The starting design is a 117-residue nanobody modelled against RadC, a DNA repair protein from Streptococcus.

Target sequence, possibly a single domain: MAIYLDTQNRIIEQRTIFIGSVRRSIAEPREILYYACKNMATSVIIVHNHPSGSPEPSENDLQFTQKMKRSCEDIGIICLDHIVIGKYQYYSFREETDVL

Starting design: DVQLVESGGGVVQPGGSLRLSCVASGYTSNIQIIGWYRQAPGKEREKVAHIIVKVIIIYADSAKGRFTISRDESKNTVYLQMNSLRPEDTAAYYCRAFDIREGRDYWGQGTLVTVSS

Structure prediction before any mutation:
Amino acid sequence: MAIYLDTQNRIIEQRTIFIGSVRRSIAEPREILYYACKNMATSVIIVHNHPSGSPEPSENDLQFTQKMKRSCEDIGIICLDHIVIGKYQYYSFREETDVL
Amino acid sequence: DVQLVESGGGVVQPGGSLRLSCVASGYTSNIQIIGWYRQAPGKEREKVAHIIVKVIIIYADSAKGRFTISRDESKNTVYLQMNSLRPEDTAAYYCRAFDIREGRDYWGQGTLVTVSS
Repeated sequence: MAIYLDTQNRIIEQRTIFIGSVRRSIAEPREILYYACKNMATSVIIVHNHPSGSPEPSENDLQFTQKMKRSCEDIGIICLDHIVIGKYQYYSFREETDVL
Repeated sequence: DVQLVESGGGVVQPGGSLRLSCVASGYTSNIQIIGWYRQAPGKEREKVAHIIVKVIIIYADSAKGRFTISRDESKNTVYLQMNSLRPEDTAAYYCRAFDIREGRDYWGQGTLVTVSS
């Protein structure tokens, strides 16, 4: 899921993006950024779940977060957070790390 | 700044119910994660239930099926309805809000819940 926000943190659009599938393991920054630009969003929040129900981020999740930060900055958009949803807990890169 | 004030704690018998309230005030527009933690004596503080980006609700395993988190946006209030309370639910319950732009959390003062015969 990508959540697109304006400068007042109002949700402009919410899009379902399939992330973390065993068979479709790659979220493409290009698609996320396309809709951020189409909606004239100033920021984005990325939300996905793991099939395991564990919120623990993978190395791929970390690399994706770093790539999204750089890509968003290059076009003047803020990646506010990347949140992994587990069965009983969540993990927020904004809370738990300094990568964003 | 954001201020959080909890209420609704008390002493109840096992099997009883309580409803906790957390009233948020101040500049709350950046709060995108809000929920409840608890800390029993001698234990680490643990997550209980959270509302994420206003639409996603997550319950800890210990709370699922017994506790319900909800909010009233017009009152800037988040509730925790606790049913079928057990002695192991005895703890201080804290409301916590996370401002995603500042990267800063805010905590309430806590409200004590005691479940005993």

Numbering runs sequentially along each chain, with no antibody scheme. The binder's CDR2 loop lays I52, V53 and I58 across hydrophobic target strands bearing I3, I45, I83 and I85. Target Y90 is surrounded by binder I33, K47, H50, I52, I58 and R96, while framework D61 hydrogen-bonds to target Y88. CDR3 reaches target L80 and the helical residues R94 and E95, and both CDR1 and CDR3 hydrogen-bond to N9 in a target loop.

All structures and outcomes here come from comparing computed models, not from measurement. Each round makes one swap in the working design, the best so far.

## Round 1: position 56

Does I to L at position 56 raise, lower or preserve binding? It is predicted to preserve it.

In CDR2, isoleucine only grazes target M1, V47 and I85. Leucine settles against M1 and I85, but binder I58 loses contact with target Y90, so the changes may offset each other. The starting design remains the working design.

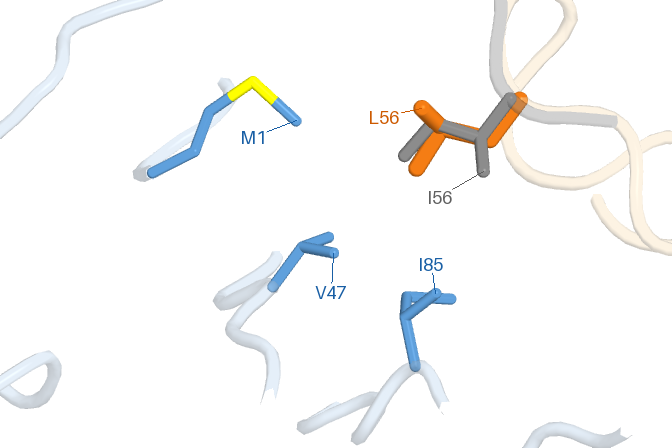
I to L at position 56 near target M1, V47 and I85, with the old side chain gray, the new one orange and target residues blue. These views use one predicted model apiece and draw its polar contacts as dashes; the discussion ignores those that don't recur across predictions.

## Round 2: position 101

Which binds more tightly, the working design or its variant with R to H at position 101? Neither; the predictions look equivalent.

Histidine keeps this CDR3 residue's hydrogen bond to target N9, its packing against L80 and its backbone bond to R94. Arginine's length and full positive charge therefore seem dispensable, but the swap is not kept.

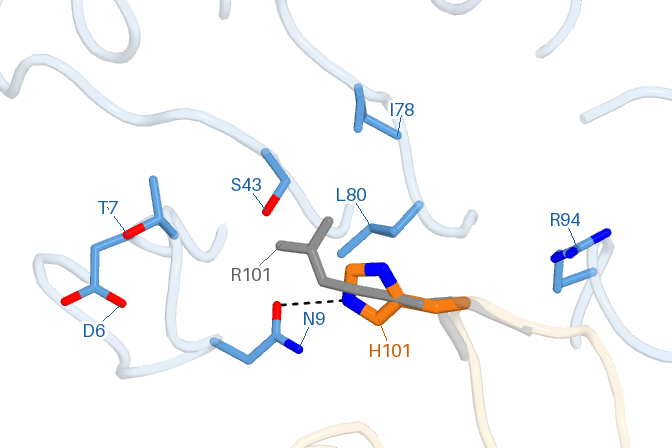
R to H at position 101, with target N9, L80 and R94.

## Round 3: position 58

Which way does I to F at position 58 shift affinity? Downward; predicted affinity drops.

This CDR2 isoleucine nestles among target I85, Y88, Q89 and Y90. A rigid aromatic ring may be too bulky there, though the variant cannot be placed reliably enough to tell. I58 stays.

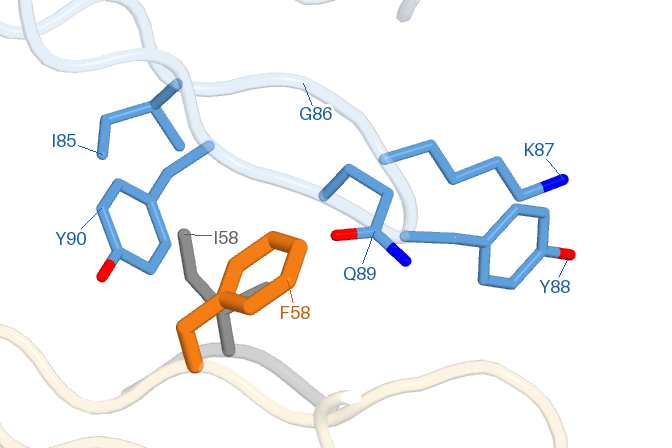
I to F at position 58, with target I85, Y88, Q89 and Y90.

## Round 4: position 59

Is Y to N at position 59 a gain, a loss or a wash? A predicted wash.

Either residue merely brushes target K87 and Y88 from CDR2. Elsewhere, the binder gains packing against target I83 and I85 but loses I58's contact with target Y90 and D61's hydrogen bond to target Y88. The trade appears even, and Y59 stays.

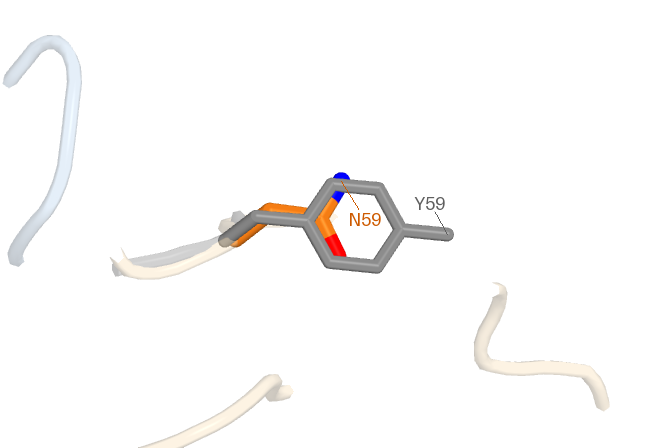
Y to N at position 59, with no target residue close enough to draw.

## Round 5: position 59

Would Y to G at position 59 leave binding unaffected? Yes, modelled binding is essentially unaffected.

Glycine remains at the fringe of target K87 and Y88, and binder I56 gains contact with target I85. Removing the whole side chain costs nothing evident, suggesting that the ring contributes little. The working design is unchanged.

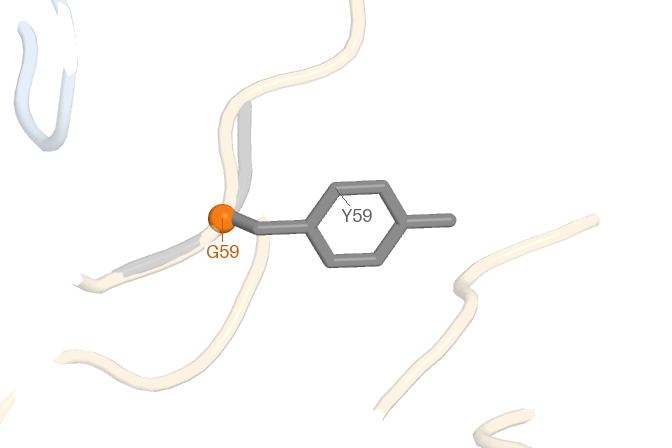
Y to G at position 59, with no target residue within drawing range.

## Round 6: position 98

What does F to H at position 98 mean for binding? Reduced binding is predicted.

In CDR3, phenylalanine lies against both R94 and E95 of the target helix. The smaller, more polar histidine holds only E95, and a new contact between binder K64 and target Y88 does not make up the difference. A broad nonpolar ring probably better covers the carbon stems of those charged side chains. F98 stays.

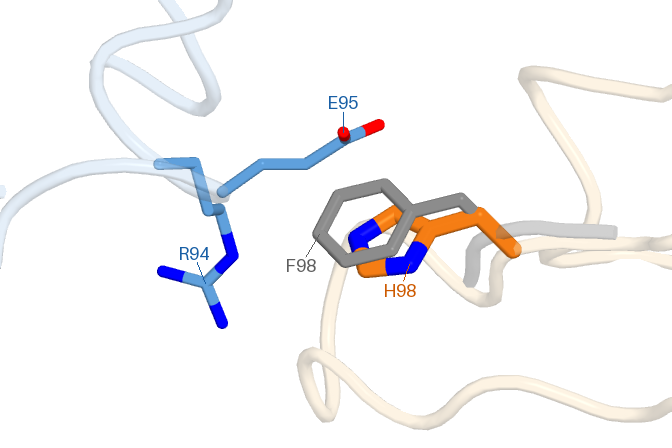
F to H at position 98, with target R94 and E95.

## Round 7: position 32

Consider Q to T at position 32: does binding rise, fall or hold? It is expected to hold.

This CDR1 residue trades a glancing touch on target N9 for one on I45. Binder I100 shifts its packing from target I45 to D81 and R94, and binder I58 leaves target Y90. The rearrangement brings no clear benefit, so Q32 stays.

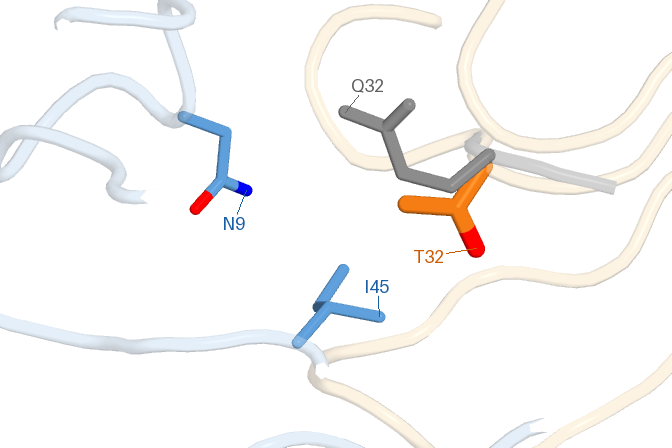
Q to T at position 32, with target N9 and I45.

## Round 8: position 59

Does the variant with Y to M at position 59 bind more tightly than the working design? No, they look equivalent in the models.

Flexible methionine, like tyrosine, only skims target K87 and Y88. Binder I56 gains target I85 while binder I58 loses target Y90, apparently an even exchange. The swap is set aside.

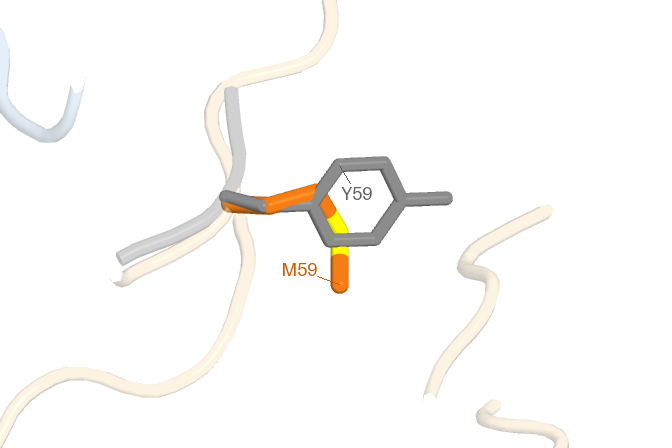
Y to M at position 59, with no target residue near enough to show.

## Round 9: position 96

In which direction does R to K at position 96 move affinity? Neither; computed affinity is about the same.

This CDR3 arginine forms a salt bridge with target E95 and a hydrogen bond to target Y90. Lysine keeps only the salt bridge, which suggests that the charge pairing matters more. R96 stays.

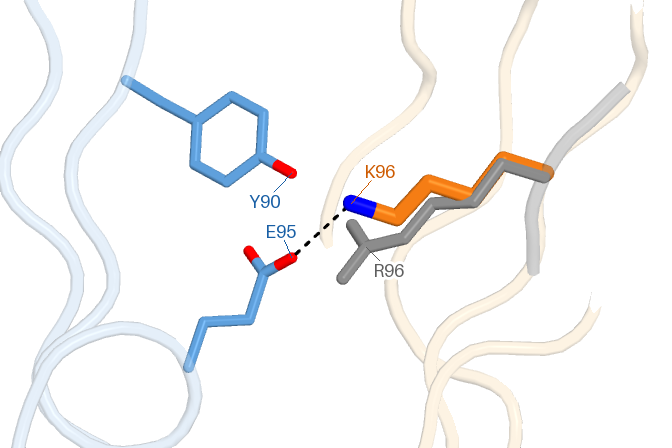
R to K at position 96, with target Y90 and E95.

## Round 10: position 105

A quick check on D to A at position 105: gain, loss or wash? A predicted gain.

Neither residue makes a lasting target contact from this CDR3 site, so direct contacts do not explain the result. Binder I100 gains packing against target D81, but that also happens in rounds 2 and 7 without benefit. Removing the negative charge may alter how the loop sits. A105 joins the working design.

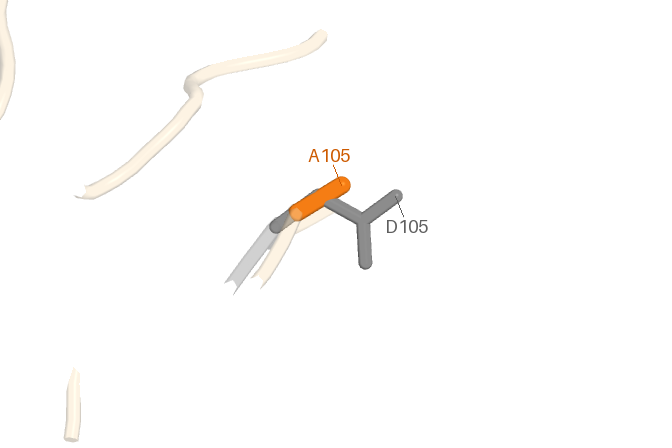
D to A at position 105, with no target residue close enough to draw.

## Round 11: position 98

Is it true that F to L at position 98 leaves binding unaffected? No, binding is predicted to drop.

Leucine keeps target E95 but loses R94, as histidine does, and binder I56 loses contact with target M1. Hydrophobicity alone seems insufficient: spanning both helix residues may take phenylalanine's wide, flat face. F98 stays.

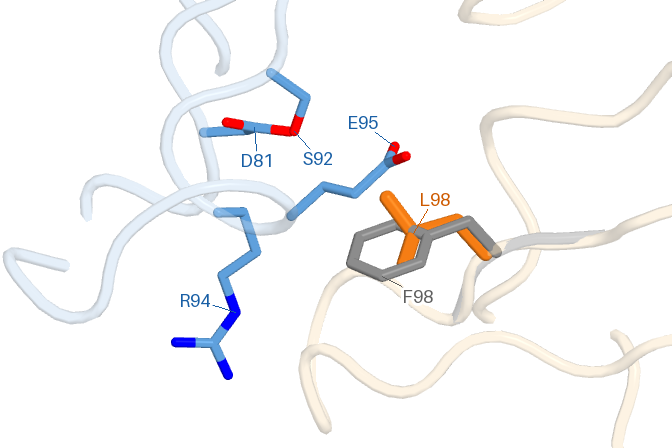
F to L at position 98, with target D81, S92, R94 and E95.

## Round 12: position 59

What is the consequence of Y to W at position 59? Weaker modelled binding.

Tryptophan still hardly reaches target K87 and Y88. Binder I58 loses target Y90, but it does so with the tolerated asparagine and methionine too, so the contacts leave the drop unexplained. The larger ring may crowd its surroundings. Y59 stays.

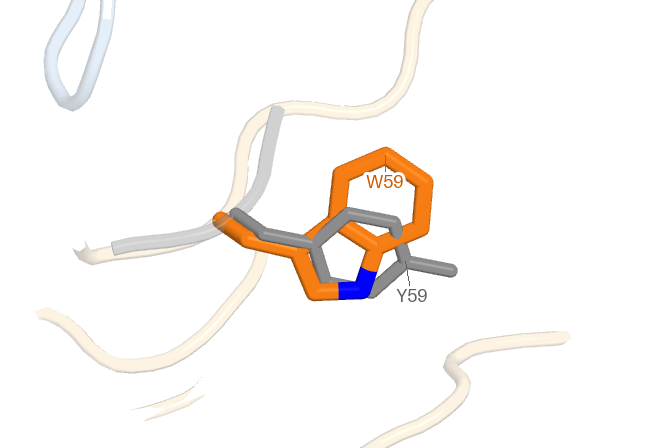
Y to W at position 59, with no target residue within drawing range.

## Round 13: position 102

Does E to S at position 102 strengthen, weaken or preserve binding? The prediction is that it preserves it.

Both residues sit in CDR3 at the edge of target R94. Binder I100 loses contact with target D81 at no evident cost. The glutamate's charge seems to add little, and the working design stays as it is.

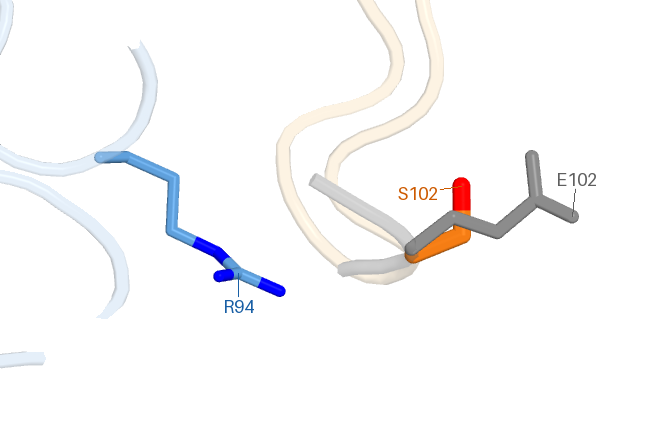
E to S at position 102, with target R94.

## Round 14: position 102

Compare E to K at position 102 with the working design: which binds better? Neither, by prediction.

Lysine also makes only fleeting contact with target R94. That even a charge reversal is tolerated argues against an important salt bridge here. E102 stays.

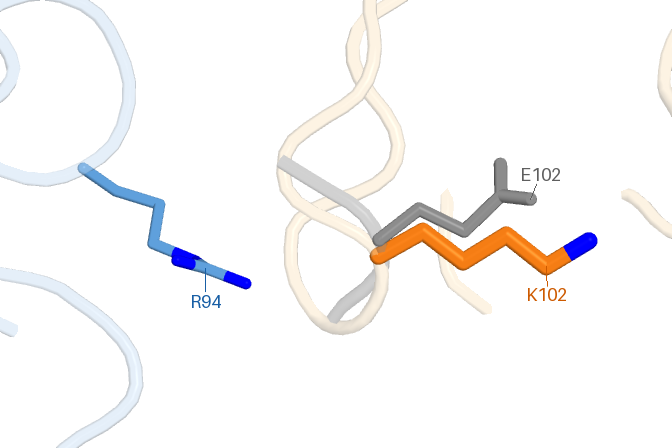
E to K at position 102, with target R94.

## Round 15: position 101

Where does R to E at position 101 send affinity? Sharply downward, in the prediction.

Arginine engages target N9, L80 and R94, whereas the glutamate variant has no dependable modelled position from which to read contacts. Since histidine is tolerated, the likelier problem is the added negative charge, perhaps repelled by nearby target D6. R101 stays.

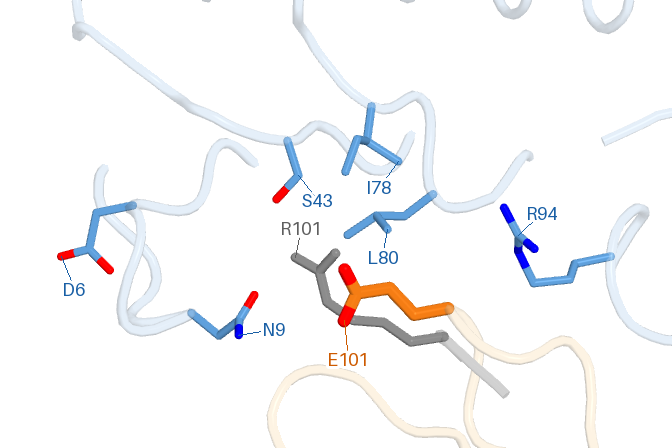
R to E at position 101, with target D6, N9, L80 and R94.

## Round 16: position 96

Gain, loss or wash for R to F at position 96? A computed loss.

The salt bridge to target E95 disappears, and phenylalanine only grazes target Y90 and E95. Together with the tolerated lysine, this points to a need for positive charge opposite E95. R96 stays.

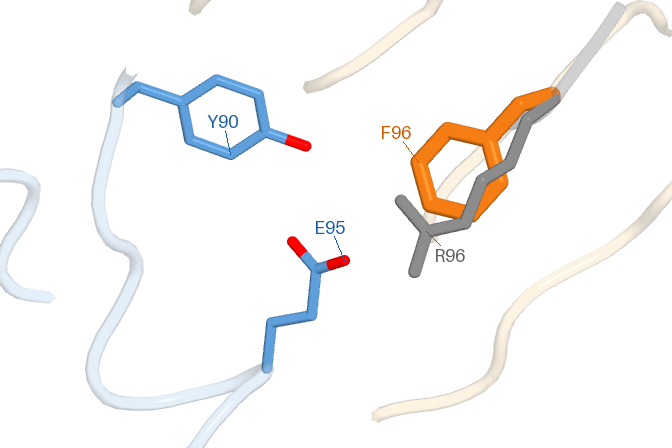
R to F at position 96, with target Y90 and E95.

## Round 17: position 31

Would binding be unaffected by I to P at position 31? No, it is predicted to rise.

Isoleucine has no stable target contact, while proline rests against target L5, N9 and I45. Binder E102 also gains a backbone hydrogen bond to target R94, though binder I100 gives up target I45. Proline's compact ring may both fill this largely nonpolar patch and stiffen CDR1 in a suitable shape. P31 joins A105 in the working design.

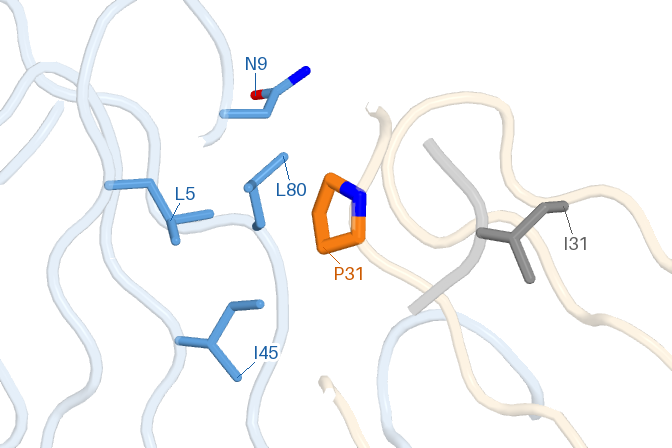
I to P at position 31, with the old binder laid onto the new pose beside target L5, N9, I45 and L80.

## Round 18: position 98

How does F to Q at position 98 affect binding? Predicted binding is greatly reduced.

Flexible, polar glutamine scarcely meets target R94 and E95, where phenylalanine packs against both. CDR1 suffers too: N30 loses its hydrogen bond to target N9, and P31 loses target L5 and N9. The ring may therefore help seat the whole binder. F98 stays.

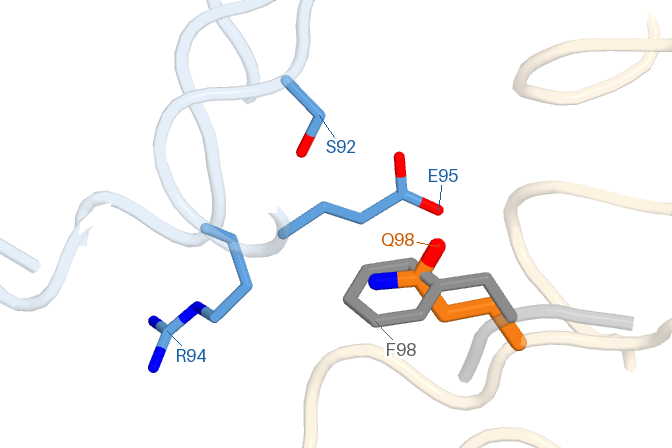
F to Q at position 98, with target S92, R94 and E95.

## Round 19: position 30

Does N to T at position 30 raise, lower or preserve binding? It is expected to lower it.

Asparagine hydrogen-bonds to target N9, but threonine finds no steady partner, and neighbouring binder P31 loses target L5, N9 and I45. The shorter, branched side chain probably misses N9 and disturbs the shape of CDR1. N30 stays.

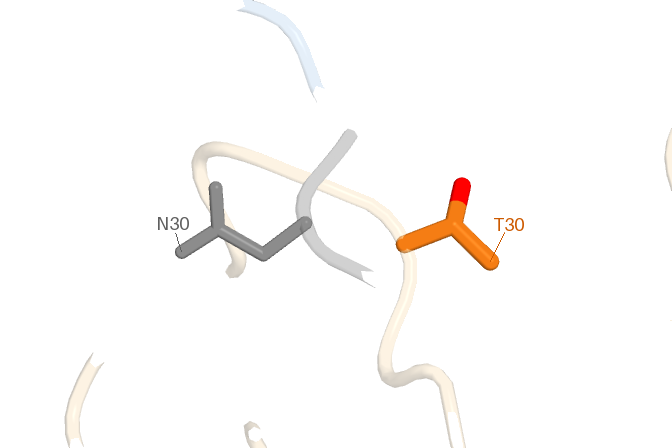
N to T at position 30, with the old binder laid onto the new pose and no target residue close enough to draw.

## The final design and its lessons

The best design overall: DVQLVESGGGVVQPGGSLRLSCVASGYTSNPQIIGWYRQAPGKEREKVAHIIVKVIIIYADSAKGRFTISRDESKNTVYLQMNSLRPEDTAAYYCRAFDIREGRAYWGQGTLVTVSS

It carries two swaps, D to A at position 105 and I to P at position 31. Its predicted binding is far better than the starting design's, with moderate confidence in the modelled interface.

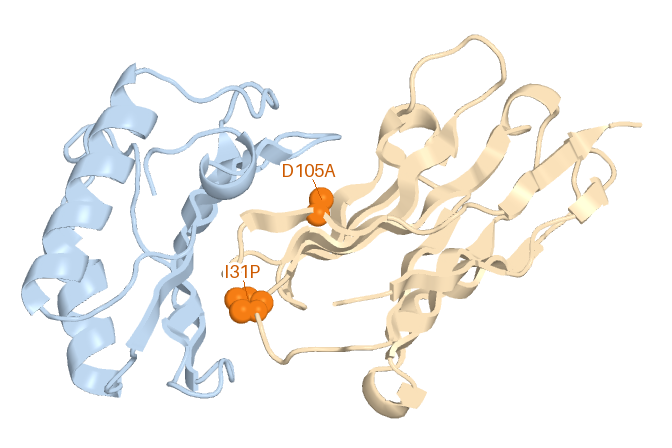
The whole final complex, target pale blue and binder pale orange, with the changed side chains P31 and A105 as orange spheres.

The predictions favor a binder that covers the target's hydrophobic strands while holding both its N9 loop and its helix. In CDR2, that means aliphatic side chains at 52, 53, 55, 56 and 58, though only the last two are tested. In CDR1, it means asparagine at 30 to bond with target N9 and proline at 31 against target L5 and I45. In CDR3, they favor a positive charge at 96 for target E95, phenylalanine at 98 across target R94 and E95, arginine or histidine at 101, and alanine over aspartate at 105.

Binder positions 32 and 102 tolerate the swaps tried, as does 59 apart from tryptophan. The predictions also argue against phenylalanine at 58 or 96, glutamate at 101, threonine at 30, and smaller or more polar replacements for F98.